Side-chain substitutions in a nanobody against a MoaD/ThiS family protein

The target was a MoaD/ThiS family protein from an unclassified Flammeovirga, possibly one domain of a longer chain. Its sequence was: MKILLFGITKDIIGSSTLDFSIDQTDLTSESLLGILKEKYPELSKLRSIALAVNGEHANGTEVISDRDEVALIPPMSGG

The binder was a nanobody, which started as: QVQLQESGGGLVQAGGSLRLSCAASGTTFSIFLMGWYRQAPGKEREFVATILLLGTTRYADSVKGRFTISRDNAKNTVYLQMNSLKPEDTAVYYCAVKTAFDGGGYYWGQGTQVTVSS

Predicted starting complex, target first:
Amino acid sequence: MKILLFGITKDIIGSSTLDFSIDQTDLTSESLLGILKEKYPELSKLRSIALAVNGEHANGTEVISDRDEVALIPPMSGG
Amino acid sequence: QVQLQESGGGLVQAGGSLRLSCAASGTTFSIFLMGWYRQAPGKEREFVATILLLGTTRYADSVKGRFTISRDNAKNTVYLQMNSLKPEDTAVYYCAVKTAFDGGGYYWGQGTQVTVSS
Repeated sequence: MKILLFGITKDIIGSSTLDFSIDQTDLTSESLLGILKEKYPELSKLRSIALAVNGEHANGTEVISDRDEVALIPPMSGG
Repeated sequence: QVQLQESGGGLVQAGGSLRLSCAASGTTFSIFLMGWYRQAPGKEREFVATILLLGTTRYADSVKGRFTISRDNAKNTVYLQMNSLKPEDTAVYYCAVKTAFDGGGYYWGQGTQVTVSS
């Protein structure tokens, strides 16, 4: 699957998208965010960071599939 | 601040077609979700269609097979092709977008009137 990256997260990761292979049964949005923070520790330094799944901010319980559009939502800068 | 400009509304006979456009400006962030909602007089605003950045679409049951949503990411513009229009499609159609921000609320257009005569 592709994870869409915006703003500072694009700068941290170095791309507008990140290829991610779902190799876990019942991968949740909470688990995915944890995996990303482990792989890219700079994400943990952000004031806030969240996932969006199919246009909606995730609460952590969403089960993610390869057909979902997933985005990493950076903190809003002042402009 | 996102600005949305709808166009393409008007009066059309039942069975006819219209194409709505909505251009978004005023942001350097990618627009994650673009869509259309509508509101008939005396009714609540209702979902019509959405399209996500990679092209995933969703439609209200009442418009499936008749309406097609599309987007041009280079122009930050969303389109709604409305075919086989019925009088019950008469409403003000609102463009809606979400940007890729923490806080994730919708930005709304001012609306464009669609009137379908019998």

The target site combined a hydrophobic strand surface (Leu4, Ala52, Ala71, Ile73) with loops carrying Phe6, Asn54 to His57, Glu69 and Pro74 to Ser77, and a helix bearing Lys10. Numbering is sequential along each chain and follows no antibody scheme. All structures and outcomes here were computed, not measured. Each variant was built on and compared with the best design so far, called the parent sequence.

The first variant combined F32W and D102G. In the binder's CDR1 loop, Phe32 had rested on target Leu4, Ala52, Gly55 and Ala71, while Asp102 in CDR3 had touched target Pro75 and hydrogen-bonded to Ser48 and Pro74. The prediction read as no real difference in affinity, and the parent sequence stayed. Trp32 added a hydrogen bond to target Glu69, whereas Gly102 made no lasting contact, so a gain and a loss may have cancelled.

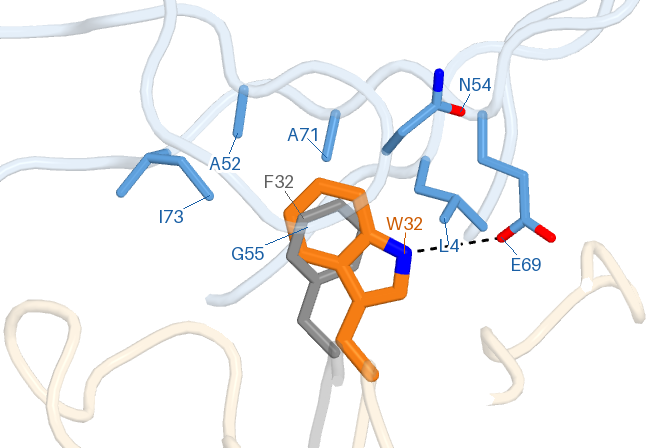
F32W near target Leu4, Ala52, Glu69 and Ala71, with the old side chain gray, the new one orange and target residues blue. Only one of the repeated predictions is pictured each time, with dashes for its possible hydrogen bonds; the discussion ignores those that don't recur across predictions.

Next came S30D, F32W and G104L. Binder Ser30 had touched target Phe6, Phe32 had covered the strand surface, and Gly104 in CDR3 had lacked a partner. The predicted grip tightened greatly, and this became the parent sequence. Asp30 formed a salt bridge with target Lys10, Trp32 spread across the strands and hydrogen-bonded to target Glu69, and Leu104 met target Glu56 and His57. Charge pairing and added burial together probably outweighed the loss of binder Asp102's contacts.

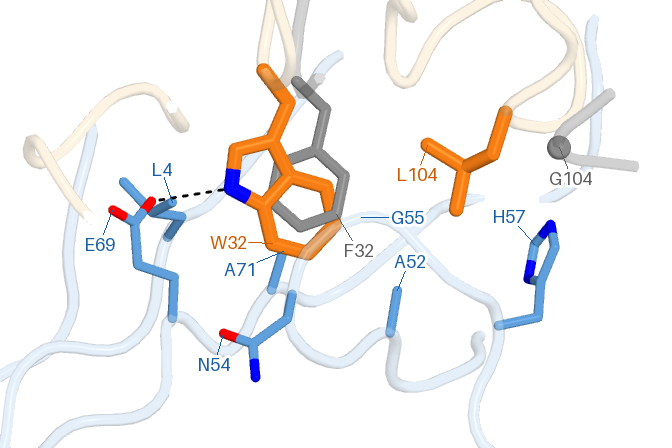
F32W and G104L beside target Leu4, Ala52, His57 and Glu69.

D30V, K98Y and L104N altered the binder's partners for target Lys10, Glu56 and His57. Lys98 in CDR3 had made a salt bridge with target Glu56 and a hydrogen bond to the target's Gly55 backbone. Compared with the parent sequence, the trio was predicted to reduce affinity sharply and was dropped. No reliable bound structure emerged, though removing both salt bridges was a plausible cause.

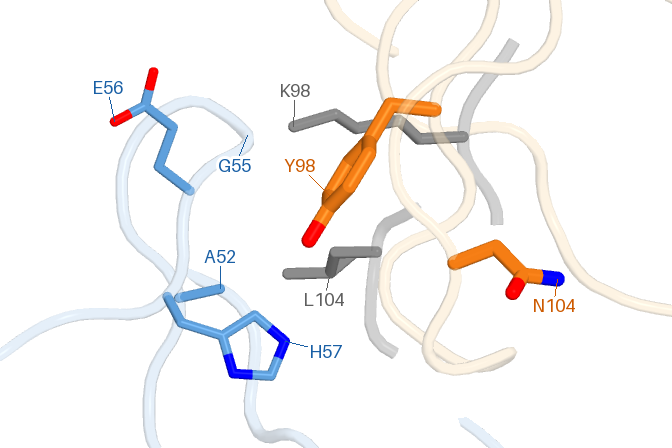
K98Y and L104N near target Gly55, Glu56 and His57.

Another variant carried W32F, L53F and K98Y. Binder Trp32 and Lys98 had bonded to target Glu69 and Glu56 respectively, and Leu53 in CDR2 had lain against target Leu4 and Phe6. With the parent sequence as the baseline, computed affinity fell steeply, and the variant was discarded. Its placement was too uncertain to single out any substitution.

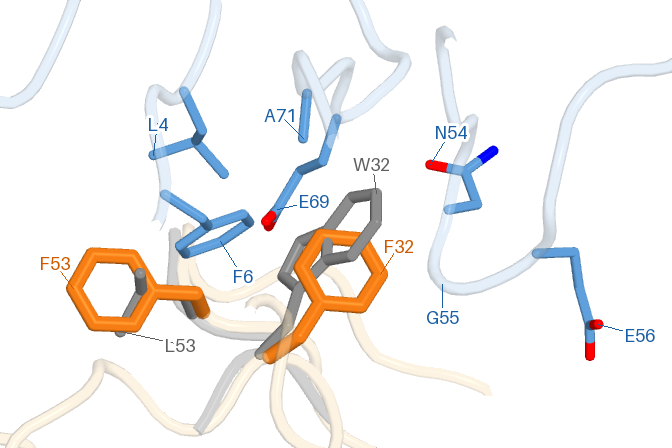
W32F and L53F, with the variant laid onto the earlier design's pose, near target Leu4, Phe6 and Glu69.

L53Y and L54Y replaced neighbouring CDR2 leucines that both touched target Leu4 and made backbone hydrogen bonds to Glu69. Per the model, the pair probably impaired recognition severely, and it was not kept. Tyr53 lost target Phe6, and binder Gly55 and Thr56 lost their backbone bonds to target Glu69. The bulky rings may have distorted the loop cradling that carboxylate.

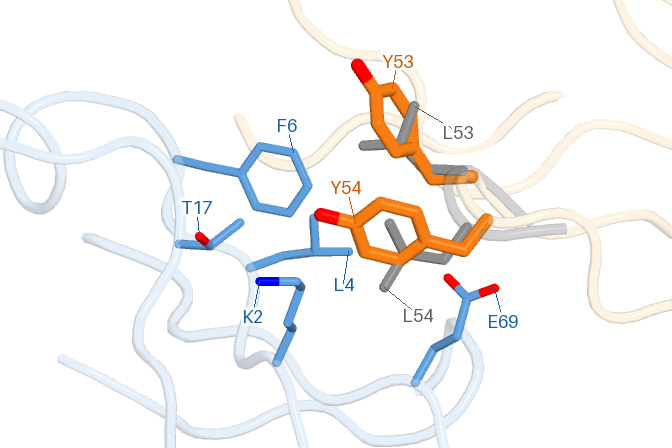
L53Y and L54Y among target Lys2, Leu4, Phe6, Thr17 and Glu69.

W32F was then paired with L52S. Binder Trp32 and the CDR2 residue Leu52 had both contacted target Asn54 and Glu69. The calculation pointed to a large loss in affinity, leaving the parent sequence in place. No dependable docking arrangement was found, but shrinking both side chains may have left the interface core underfilled.

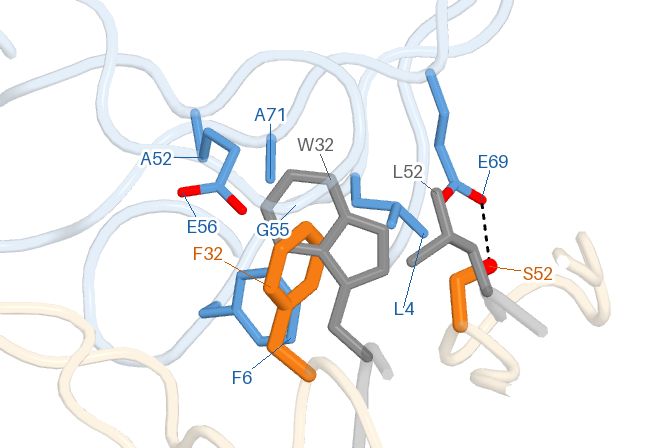
W32F and L52S near target Leu4, Ala52, Glu69 and Ala71.

D30S, L54F and G55A followed. Binder Asp30 had engaged target Phe6 and Lys10, Leu54 had touched target Leu4 and Glu69, and the binder's Gly55 backbone had bonded to that glutamate. The modelled grip loosened, and the variant was set aside. Phe54 reached target Lys2 and Thr17, but binder residues 30, 32 and 53 all left target Phe6. Losing that packing and the salt bridge probably cost more than the new ring supplied.

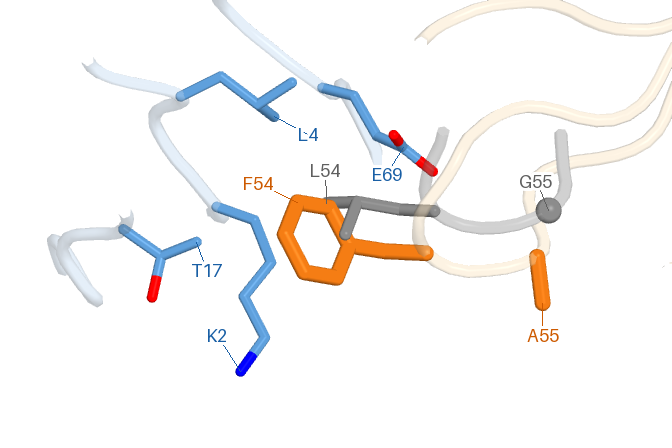
L54F and G55A beside target Lys2, Leu4, Thr17 and Glu69.

L52F and G55Y enlarged two CDR2 residues that met target Glu69, one by packing and the other through its backbone. Relative to the parent sequence, they were predicted to reduce affinity greatly and were not retained. The binder shifted, with Phe52 spreading onto surface that Trp32 had occupied and Trp32 losing target Leu4, Val53 and Asn54. The rings may have competed for the same space.

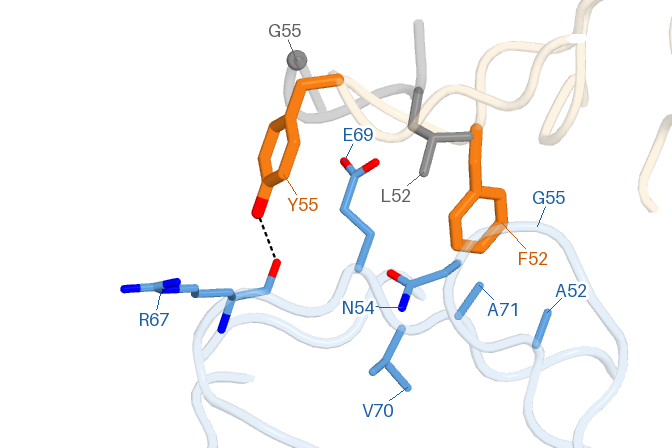
L52F and G55Y near target Ala52, Asn54, Glu69 and Ala71.

L33S and F101G changed Leu33 in CDR1, which had no stable contact in this parent sequence, and Phe101 in CDR3, which grazed target Met76. Against that baseline, predicted affinity rose, and both substitutions were carried forward. Ser33 stayed unengaged and Gly101 brushed the target around Phe6 and Pro74, while binder Asp102 gained packing against target Met76 and hydrogen bonds to Ser77. Glycine's flexibility may have let CDR3 settle, although its effect was not isolated.

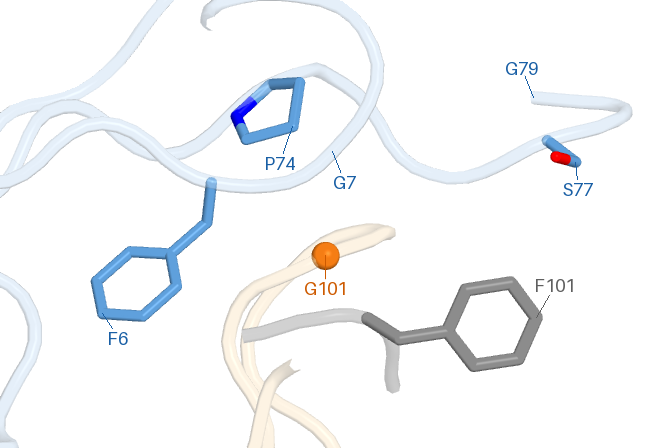
F101G beside target Phe6, Gly7, Pro74 and Ser77.

L52F and G101A modified binder Leu52, which lay against target Asn54 and Glu69, and the lightly engaged Gly101. The model suggested badly impaired recognition, so neither was adopted. Phe52 kept the same partners, Ala101 had none, and binder Asp102 lost a hydrogen bond to target Ser77. These small changes did not fully explain so large a drop.

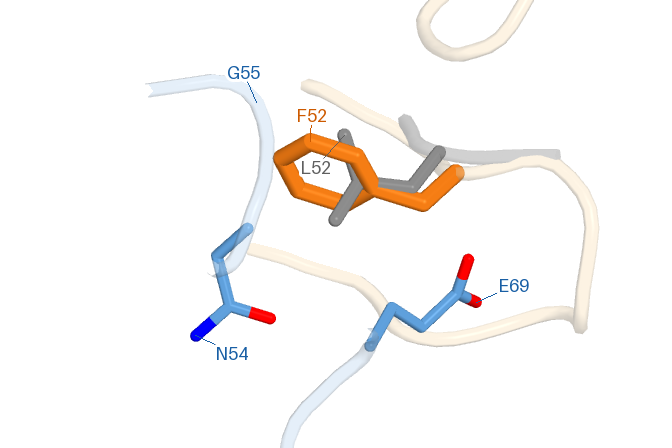
L52F near target Asn54, Gly55 and Glu69.

F29S in CDR1 and G105F in CDR3 replaced residues with no persistent target contact. The predicted result was a gain in affinity, and this variant became the parent sequence. Ser29 only skimmed target Lys10, and Phe105 found no steady partner, so their contacts left the improvement unexplained.

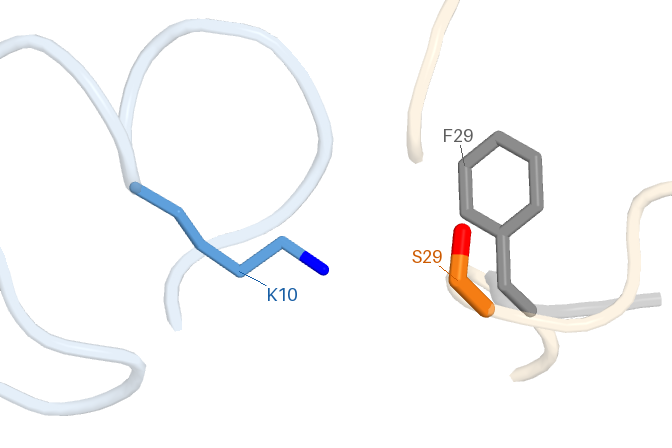
F29S beside target Lys10.

L53Y was next combined with G103F. Binder Leu53 had rested on target Leu4 and Phe6, and Gly103 in CDR3 had shared a backbone hydrogen bond with target Pro74. The computed grip loosened greatly, and the parent sequence stood. Tyr53 again lost target Phe6. Phe103 traded its backbone bond for contact with target Met76, while binder Asp102 lost part of its hold on target Ser77 and Leu104 left target Ile73. Both loops probably accommodated the rings poorly.

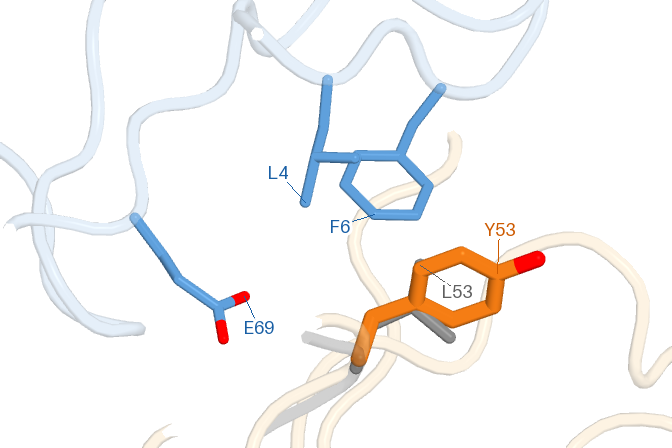
L53Y near target Leu4, Phe6 and Glu69.

W32F and L104G trimmed binder Trp32, which spanned the strand surface, and Leu104, which touched target Glu56, His57 and Ile73. Compared with the parent sequence, the pair was expected to bind far more weakly and was rejected. No trustworthy complex was obtained. Phenylalanine lacks tryptophan's hydrogen-bonding NH and glycine has no side chain to bury, so either substitution could have contributed.

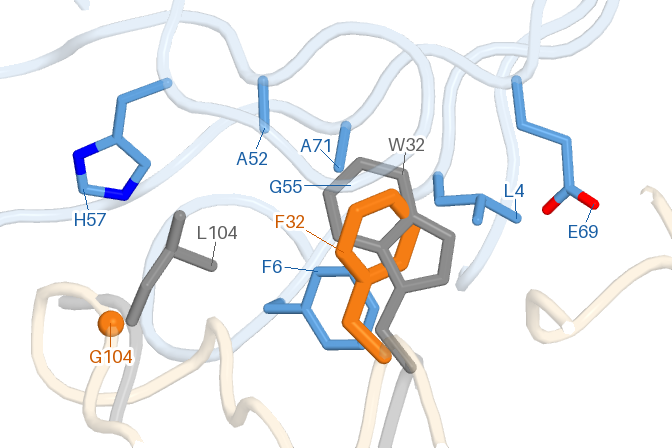
W32F and L104G near target Leu4, Phe6, His57 and Glu69.

D30G, L52T and G55A were tried together. Binder Asp30 had engaged target Phe6, Gly7 and Lys10, while binder Leu52 and Gly55 had both met target Glu69. Predicted affinity fell far below the parent sequence's baseline, and none was kept. Thr52 gained a hydrogen bond to target Glu69, but Ala55 lost its own, Gly30 could form no salt bridge, and Trp32 left target Val53 and Asn54. The damage was probably spread across CDR1 and CDR2.

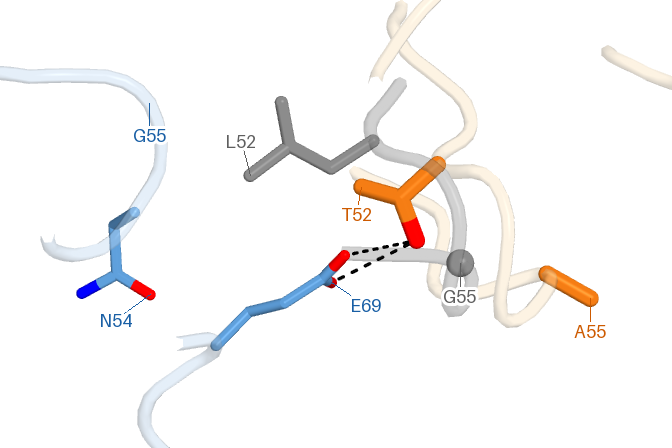
L52T and G55A beside target Asn54, Gly55 and Glu69.

D102G and L104T both fell in CDR3, where Asp102 had held target Met76 and Ser77, and Leu104 had covered target Glu56, His57 and Ile73. According to the model, recognition probably suffered heavily, and the parent sequence was retained. Both new residues made only glancing contacts, suggesting that the lost hydrogen bonds and reduced hydrophobic bulk left the loop poorly anchored.

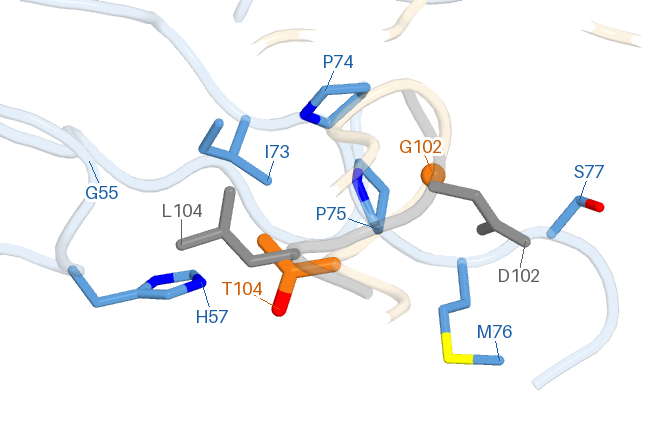
D102G and L104T near target His57, Ile73, Met76 and Ser77.

S29Y, L53I and G103L changed binder Ser29, close to target Lys10; Leu53, against target Leu4 and Phe6; and Gly103, bonded to target Pro74. The prediction indicated a loss in affinity, and the variant was dropped. Tyr29 had no stable partner, and Ile53 lost target Phe6. Leu103 gave up the backbone bond and reached target Glu56, His57 and Ile73, while binder Asp102 lost contacts, suggesting an unfavorable rearrangement of CDR3.

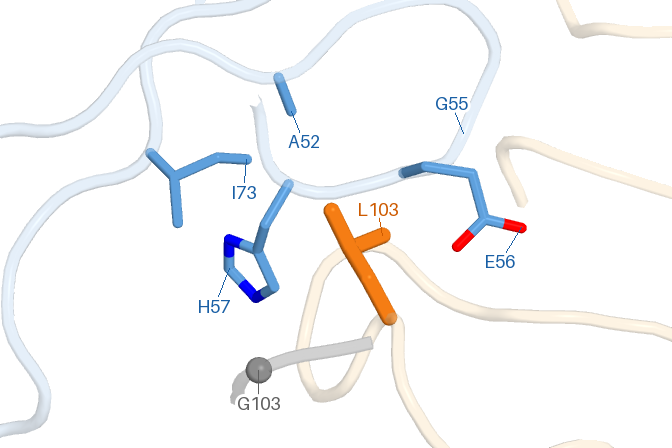
G103L, with the old binder laid onto the new pose, near target Glu56, His57 and Ile73.

The best design overall carried F29S, S30D, F32W, L33S, F101G, G104L and G105F. It was predicted to bind far better than the start, with a confidently modelled interface. Its sequence was: QVQLQESGGGLVQAGGSLRLSCAASGTTSDIWSMGWYRQAPGKEREFVATILLLGTTRYADSVKGRFTISRDNAKNTVYLQMNSLKPEDTAVYYCAVKTAGDGLFYYWGQGTQVTVSS

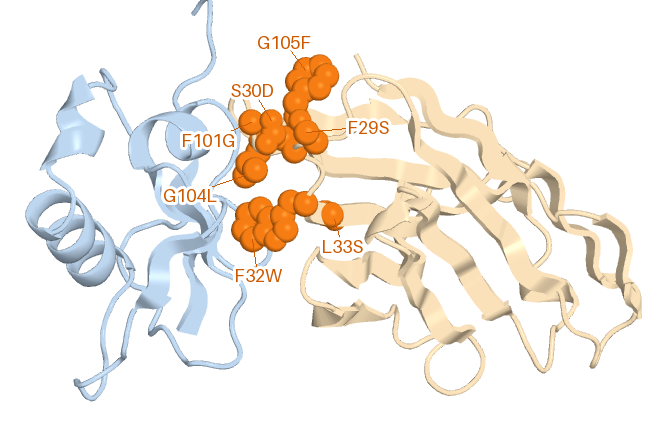
The whole final complex, with the target pale blue, the binder pale orange and side chains that differ from the start as orange spheres.

The predictions favor a binder centred on tryptophan at position 32, covering the target's strand surface while hydrogen-bonding to Glu69. Around it, they favor Asp30 opposite target Lys10, Lys98 opposite target Glu56, and leucines at 52 to 54, with binder Gly55 and Thr56 completing the backbone cradle for target Glu69. In CDR3, they favor glycines at 101 and 103, Asp102 bonding to target Ser77, and a hydrophobic Leu104 against target His57 and Ile73.

Because substitutions always came in groups, these individual preferences are inferences. The predictions argue against aromatic rings at binder positions 52 to 55, smaller side chains at 32, 52 or 104, bulk at 103, and changes that give up the salt bridges or the packing on target Phe6.